The target is molybdenum cofactor guanylyltransferase from Piscirickettsiaceae.

Target sequence: MIGVLILAGGEGRRMGGQDKGWCVRNNKAFIEVVLQQIQRQAERVTQTVTIVISANRNLSDYSNLGPPVVSDIRPGYCGPLAGIEAVMNEPSLSHINRWITWPVDSLNIPDHYLLHMLALESEVSFISQHRRAHYAHLSISKELKNSLSSYLDSKRNSIKGWLQSISHSGGEVHEVDISSYMSITNYNHFDTVNEHREMENNLMLR

Starting nanobody, numbered sequentially along the chain: QVQLVESGGGLVQAEGSLRLSCLVSGDGFNVLFKGWYRQAPGKQREFVARISFLGKTDYADSVRGRFTISKDNSKKTLYLQMGSLQPEDTAVYYCRLSSATDYWGQGTQVTVSS

A model of the two together, with the target as the first chain:
Amino acid sequence: MIGVLILAGGEGRRMGGQDKGWCVRNNKAFIEVVLQQIQRQAERVTQTVTIVISANRNLSDYSNLGPPVVSDIRPGYCGPLAGIEAVMNEPSLSHINRWITWPVDSLNIPDHYLLHMLALESEVSFISQHRRAHYAHLSISKELKNSLSSYLDSKRNSIKGWLQSISHSGGEVHEVDISSYMSITNYNHFDTVNEHREMENNLMLR
Amino acid sequence: QVQLVESGGGLVQAEGSLRLSCLVSGDGFNVLFKGWYRQAPGKQREFVARISFLGKTDYADSVRGRFTISKDNSKKTLYLQMGSLQPEDTAVYYCRLSSATDYWGQGTQVTVSS
Repeated sequence: MIGVLILAGGEGRRMGGQDKGWCVRNNKAFIEVVLQQIQRQAERVTQTVTIVISANRNLSDYSNLGPPVVSDIRPGYCGPLAGIEAVMNEPSLSHINRWITWPVDSLNIPDHYLLHMLALESEVSFISQHRRAHYAHLSISKELKNSLSSYLDSKRNSIKGWLQSISHSGGEVHEVDISSYMSITNYNHFDTVNEHREMENNLMLR
Repeated sequence: QVQLVESGGGLVQAEGSLRLSCLVSGDGFNVLFKGWYRQAPGKQREFVARISFLGKTDYADSVRGRFTISKDNSKKTLYLQMGSLQPEDTAVYYCRLSSATDYWGQGTQVTVSS
């Protein structure tokens, strides 16, 4: 059983504090683009895929989309690792053996992303392109739950640092080079979005 | 361009049934929400039913238990099965695709005779 975790829990500081999942580009909300890409890619894999949203605000709006919504369990914003920790500790999701992460602002993910990440049996994998690592794109075994919680308890929150700690302890960290695919683009700056509209009101209207 | 074509409206006797269809052209079917709205003469357009991208449904209280919304992704079609129809269900029914942009059909008339 495979989980795809949409990382929508960020504070959105570079987007003026807005919830990135509901930011709009080319007349589509970021969450809409990501969900459409996940659905298309899930049709190409044989595994059963469960979609889950990591979010800390606008919870009813995300819940209305249908997927489970999981909020961070530790206080304060501790980066995307806190969202990953929360899903790994969610009792209703304990049957999920591997998590593939997907930042909500990653709108140009390669078409075979799920297929590539599911072909790996390492404890954790991340992608890179043109010698640039994209650490928020992970494939994570559920066996790393305690490693992740210990890392966060030590007041660290960087994904790169967590991966280094796994490697230093003799764990398996695998880099997936995707240089032959198109570039990954994150829309995390306000001035890179052609149009901003508040989607929450439209989705809540009856 | 996204086009919405409603069909299945008409005249039906009270307690009867109708099935509305909304065929979506282009790449617009995979939006966050799809729904049905209705407008009776002299009234504001009102919500009837909604289905989310992953199939979560919601209904107005006035139709809950009598109407069923569904979708067929392969046919790019949204449905409204209407049962136990009453004269107060008489309205023009509109298909809506809801995302950052709203798309509306032109509507199909449903008339329920007493």

Nothing here is measured in a lab: every structure and every effect is a computational prediction.

## Variant 1: positions 32 and 101

What does L32F+T101S, in the binder's CDR1 and CDR3 loops, do to the starting design?

Result: Predicted binding is far weaker, and the variant has no reliable placement on the target. L32 originally rests against the target's E32 and L65, where a rigid ring may not fit. T101 only grazes the target's N27, but either substitution could be responsible.

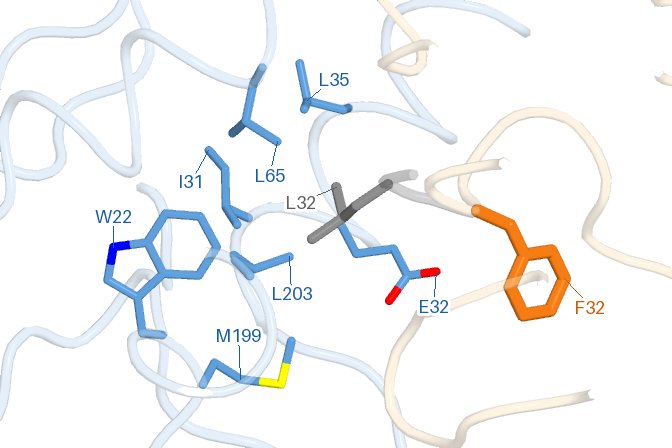
L32F overlaid on the earlier pose near target W22, E32 and L65, with the old side chain gray, the new one orange and target residues blue. Each close-up shows one of several predicted models, with close polar atoms joined by dashes; the discussion ignores those that don't recur across predictions.

## Variant 2: positions 56 and 58

How does CDR2 respond to K56N+D58E?

Result: Predicted affinity is much lower, with no clear binding mode. In the starting design, K56 lies against the target's N64 and G66, and D58 forms a salt bridge with its R206. Glutamate keeps the charge but may reach too far, while asparagine may be too short to replace lysine's packing.

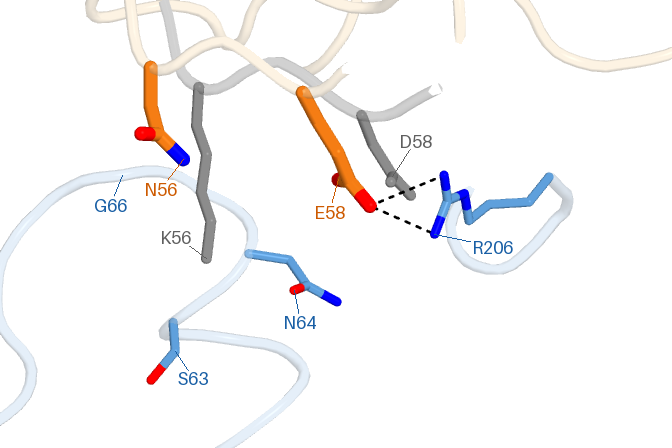
K56N+D58E with target S63, N64, G66 and R206.

## Variant 3: positions 58 and 100

What about D58E+A100L, spanning CDR2 and CDR3?

Result: This is a far poorer predicted binder, and its position on the target is uncertain. The salt bridge may again be disturbed. Leucine could also crowd the spot where alanine's methyl group meets the target's V24, N27 and M199.

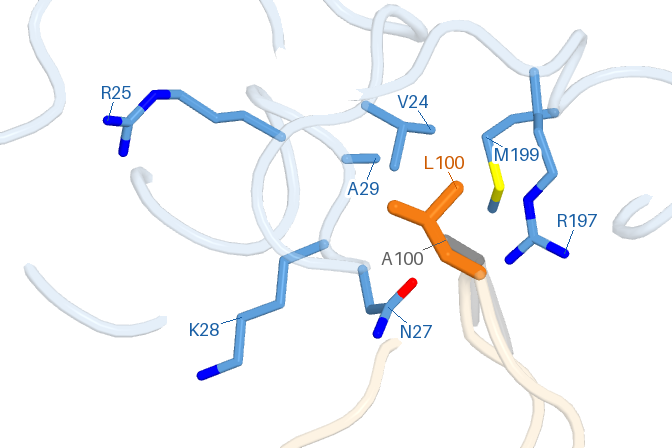
A100L overlaid on the earlier pose near target V24, N27 and M199.

## Variant 4: positions 53 and 101

How does F53W+T101V, in CDR2 and CDR3, fare?

Result: The pair is predicted to be very harmful, so the starting design remains the running best. F53 sits against L35, Q36 and Q39 on a target helix, where tryptophan may be too bulky. Valine also removes a hydroxyl near the target's N27. No dependable complex emerges to check either idea.

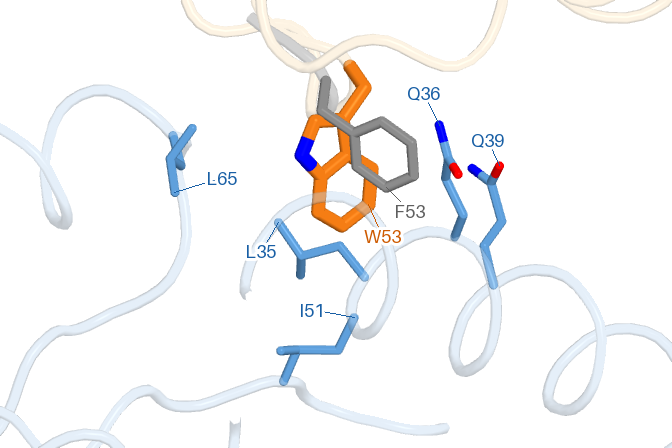
F53W overlaid on the earlier pose near target L35, Q36 and Q39.

## Variant 5: positions 33 and 58

What happens with F33Y+D58G, in CDR1 and CDR2?

Result: Predicted binding is much weaker, and the binder cannot be placed with confidence. F33 nestles against the target's N64, L65 and L203, a partly greasy patch where burying a hydroxyl could be costly. Glycine, meanwhile, removes the charge that pairs with the target's R206.

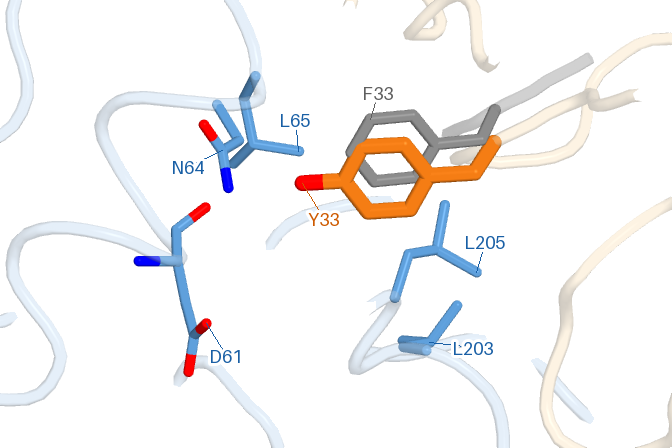
F33Y with target N64, L65, L203 and L205.

## Variant 6: positions 53 and 102

What is the effect of F53L+D102A, in CDR2 and CDR3?

Result: Predicted affinity is higher, and this variant becomes the running best. L53 keeps the packing against the target's L35 and Q36, though not Q39, so a ring seems unnecessary. D102 has no stable contact, and its replacement only brushes the target's N202.

Elsewhere, the binder gains hydrogen bonds from R96 to the target's N202 backbone and from S99 to its E32. Smaller side chains or the lost charge may let CDR3 settle closer, but neither substitution can be credited alone.

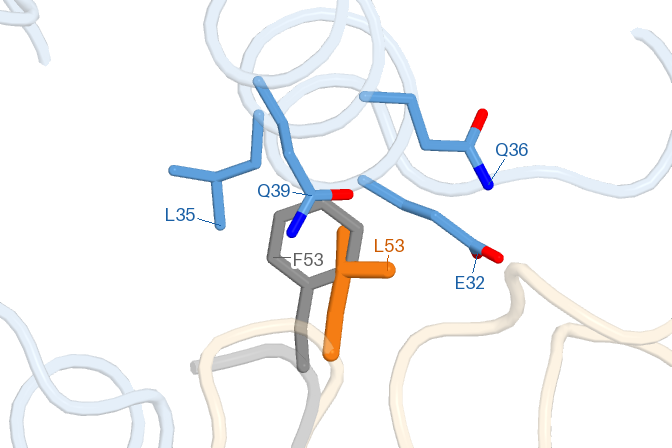
F53L with target E32, L35, Q36 and Q39.

## Variant 7: positions 59 and 98

With F53L+D102A carried forward, what does Y59S+S98R do in CDR2 and CDR3?

Result: This is a better predicted binder and takes over as the running best. Position 59 only skims the target's R206, before and after. Position 98 shifts its packing from the target's L203 to M204, plausibly helped by arginine's long, partly nonpolar side chain.

Framework residue Y37 gains a hydrogen bond to the target's R206 backbone, and A100 gains a backbone-to-backbone bond with its N27. These seem to outweigh R96 losing its bond to the target's N202 and its packing against L205.

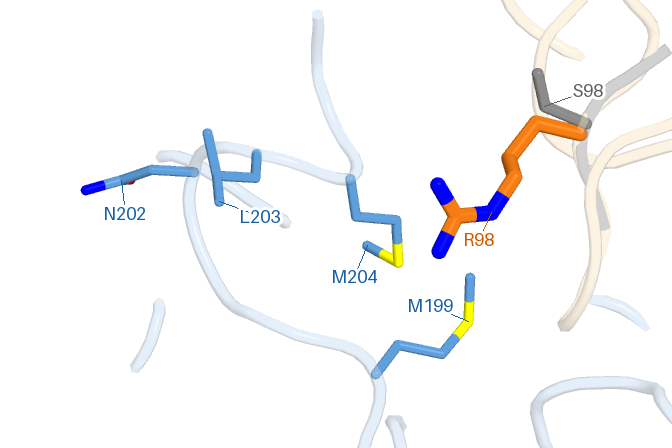
S98R with target M199, N202, L203 and M204.

## Variant 8: positions 54 and 99

On top of those four substitutions, how does L54F+S99G, in CDR2 and CDR3, perform?

Result: It is expected to reduce affinity sharply. F54 keeps leucine's contacts with the target's Q39 and P67 and adds L35 and I51. Glycine, however, loses serine's hydrogen bonds to the target's E32 and N27 backbone. The binder's L32 and A100 also lose backbone hydrogen bonds, and L53 leaves the target's L35. Extra packing apparently cannot make up for this polar network.

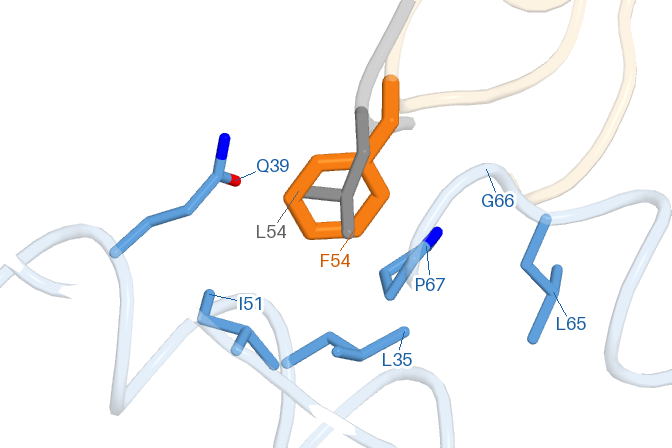
L54F with target L35, Q39, I51 and P67.

## Variant 9: positions 52 and 54

What follows from S52L+L54F, both in CDR2?

Result: Predicted affinity is far lower, and no trustworthy complex forms. In the running best, S52 tucks against the target's L65 and hydrogen-bonds to its backbone. Leucine's side chain cannot make that bond and, together with a larger residue at 54, may push the loop away.

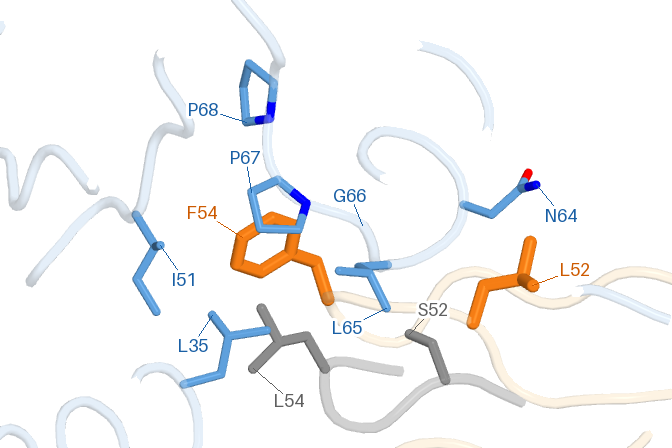
S52L+L54F overlaid on the earlier pose near target L35, L65, G66 and P67.

## Variant 10: positions 28 and 30

How does CDR1 take G28S+N30G?

Result: Predicted binding is weaker. Position 28 makes no lasting contact in either form. G30 keeps the backbone hydrogen bond to the target's Q36 but loses asparagine's bond to Q39. That loss is a plausible cause, although moving a glycine could also alter the loop's flexibility.

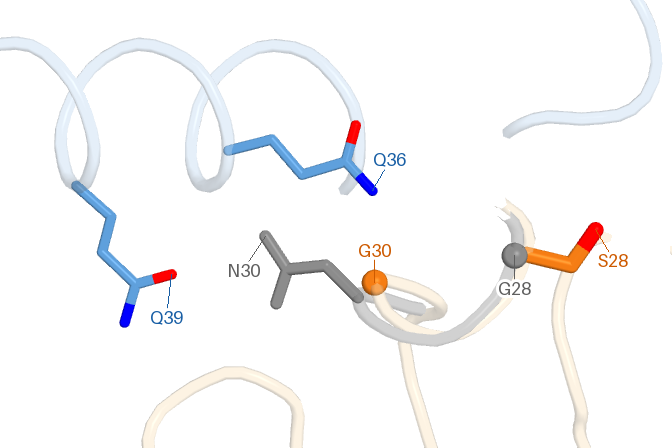
G28S+N30G with target Q36 and Q39.

## Variant 11: positions 54 and 58

What does L54A+D58Y do in CDR2?

Result: It is predicted to be very harmful, leaving the binding mode unresolved. Alanine probably cannot match leucine's reach to the target's Q39 and P67, and uncharged tyrosine cannot form the salt bridge with its R206.

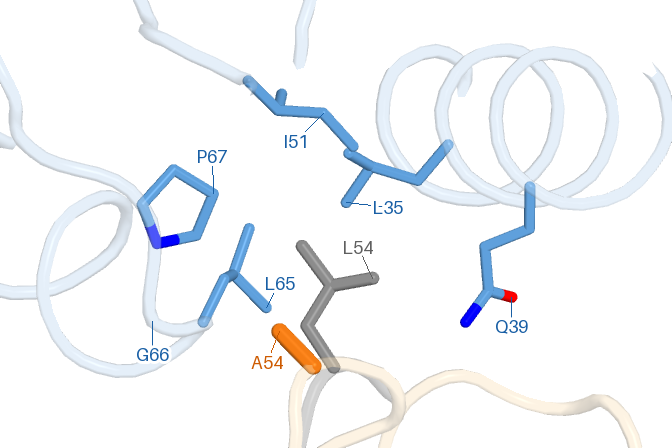
L54A overlaid on the earlier pose near target Q39, I51 and P67.

## Variant 12: positions 33 and 59

How does F33R+S59A, in CDR1 and CDR2, compare with the running best?

Result: It is a much poorer predicted binder, with no convincing placement. F33 lies against the target's N64, L65 and L205, so arginine would bring a charge up to two leucines. That seems the likelier problem, since S59 hardly meets the target's R206.

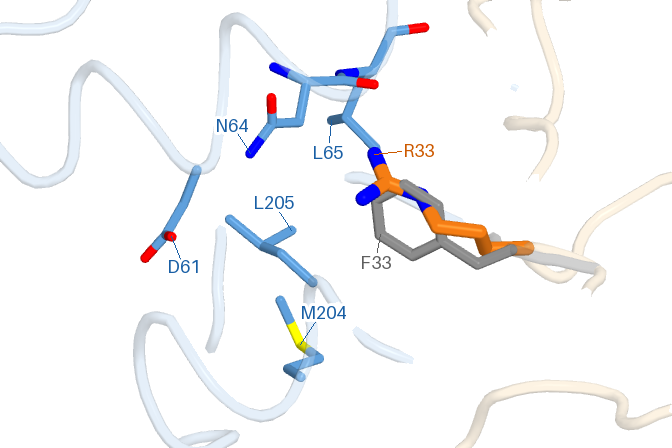
F33R overlaid on the earlier pose near target N64, L65 and L205.

## Variant 13: positions 98 and 101

What happens when CDR3 carries R98T+T101S?

Result: Predicted affinity is lower. T98 contacts the target's N202 in place of M204, and S101 loses threonine's hydrogen bond to its N27. Although R96 gains a bond to the target's N202, the binder's L32, Y37 and A100 all lose hydrogen bonds, suggesting that the disturbance spreads beyond CDR3.

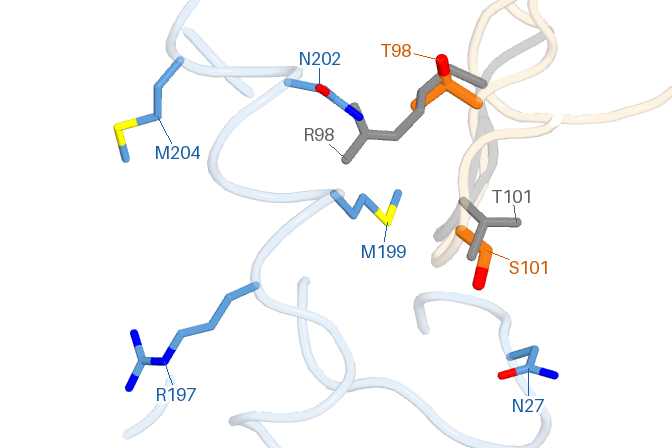
R98T+T101S with target N27, N202 and M204.

## Variant 14: positions 99 and 101

What about S99G+T101S in the same loop?

Result: Predicted binding is far weaker. This time S101 keeps the bond to the target's N27, while G99 again loses those to N27 and E32. Hydrogen bonds from the binder's L32, Y37 and A100 also disappear. Both variants containing S99G fall steeply, which suggests that the serine anchors CDR3, though the substitution is never tested alone.

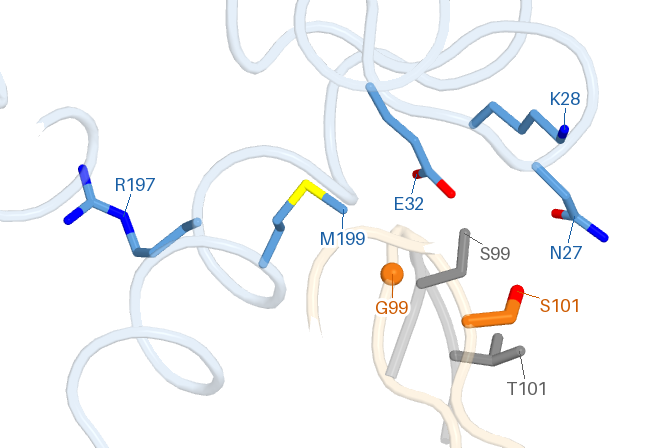
S99G+T101S with target N27, E32 and M199.

## Variant 15: positions 32 and 50

What is the effect of L32I+R50K, in CDR1 and CDR2?

Result: The pair is expected to reduce affinity greatly, and no reliable complex emerges. L32 fits against the target's W22, E32 and L65, where isoleucine's branch nearer the backbone may sit badly. R50 lies along the target's L205 and R206, despite the latter's like charge, and hydrogen-bonds to the L205 backbone. Lysine may lack the reach or geometry to do the same.

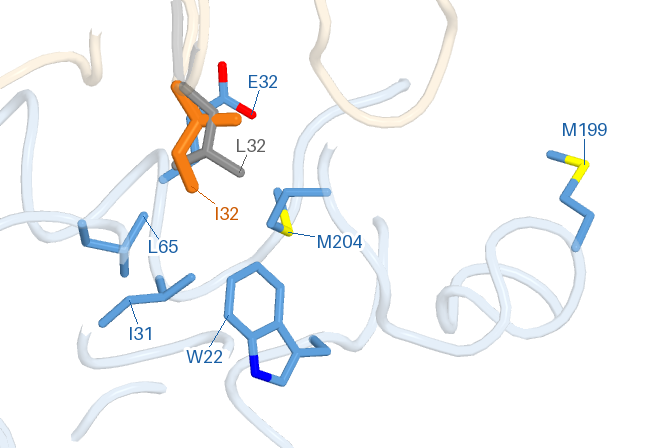
L32I with target W22, I31, E32 and L65.

## The overall best

Variant 7, carrying F53L+Y59S+S98R+D102A, is the overall best. Its predicted affinity is far higher than the starting design's, and its modelled interface is moderately confident.

Final sequence: QVQLVESGGGLVQAEGSLRLSCLVSGDGFNVLFKGWYRQAPGKQREFVARISLLGKTDSADSVRGRFTISKDNSKKTLYLQMGSLQPEDTAVYYCRLRSATAYWGQGTQVTVSS

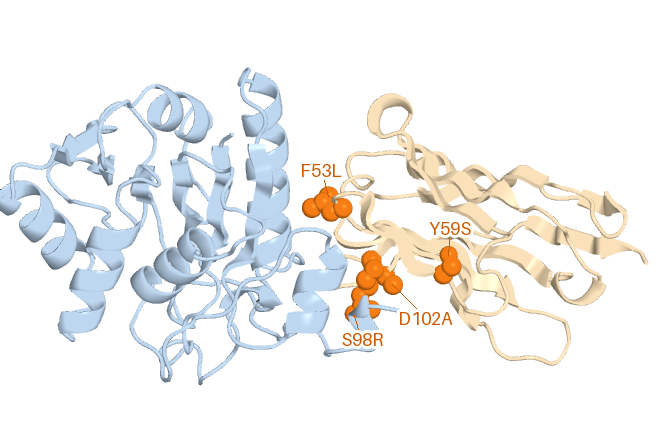
The whole final complex, with the target pale blue, the binder pale orange and side chains that differ from the start as orange spheres.

## What this target wants

Every variant changes two positions, so preferences at single positions are inferences.

Around the target's L35, L65 and P67, the predictions favor hydrophobic side chains of the appropriate shape: leucine at binder positions 32, 53 and 54, and phenylalanine at 33. Beside them, they favor a small hydrogen-bonding serine at 52 for the target's L65 backbone, and asparagine at 30 for its Q39.

At the target's C-terminus, they favor aspartate at binder position 58 to pair with R206, and the binder's Y37, R50 and R96 to hold the backbone. In CDR3, they favor a long arginine at 98 against the target's M204, followed by compact S99, A100 and T101, which together hydrogen-bond to its N27 and E32. Binder positions 59 and 102 make little contact and accept small residues.

The predictions argue against extra bulk at binder positions 32, 52, 53, 54 and 100, polar groups at 33, glycine at 30 or 99, and replacing D58. Even conservative swaps deserve caution: D58E, T101S, L32I and R50K appear only in variants with weaker predicted binding.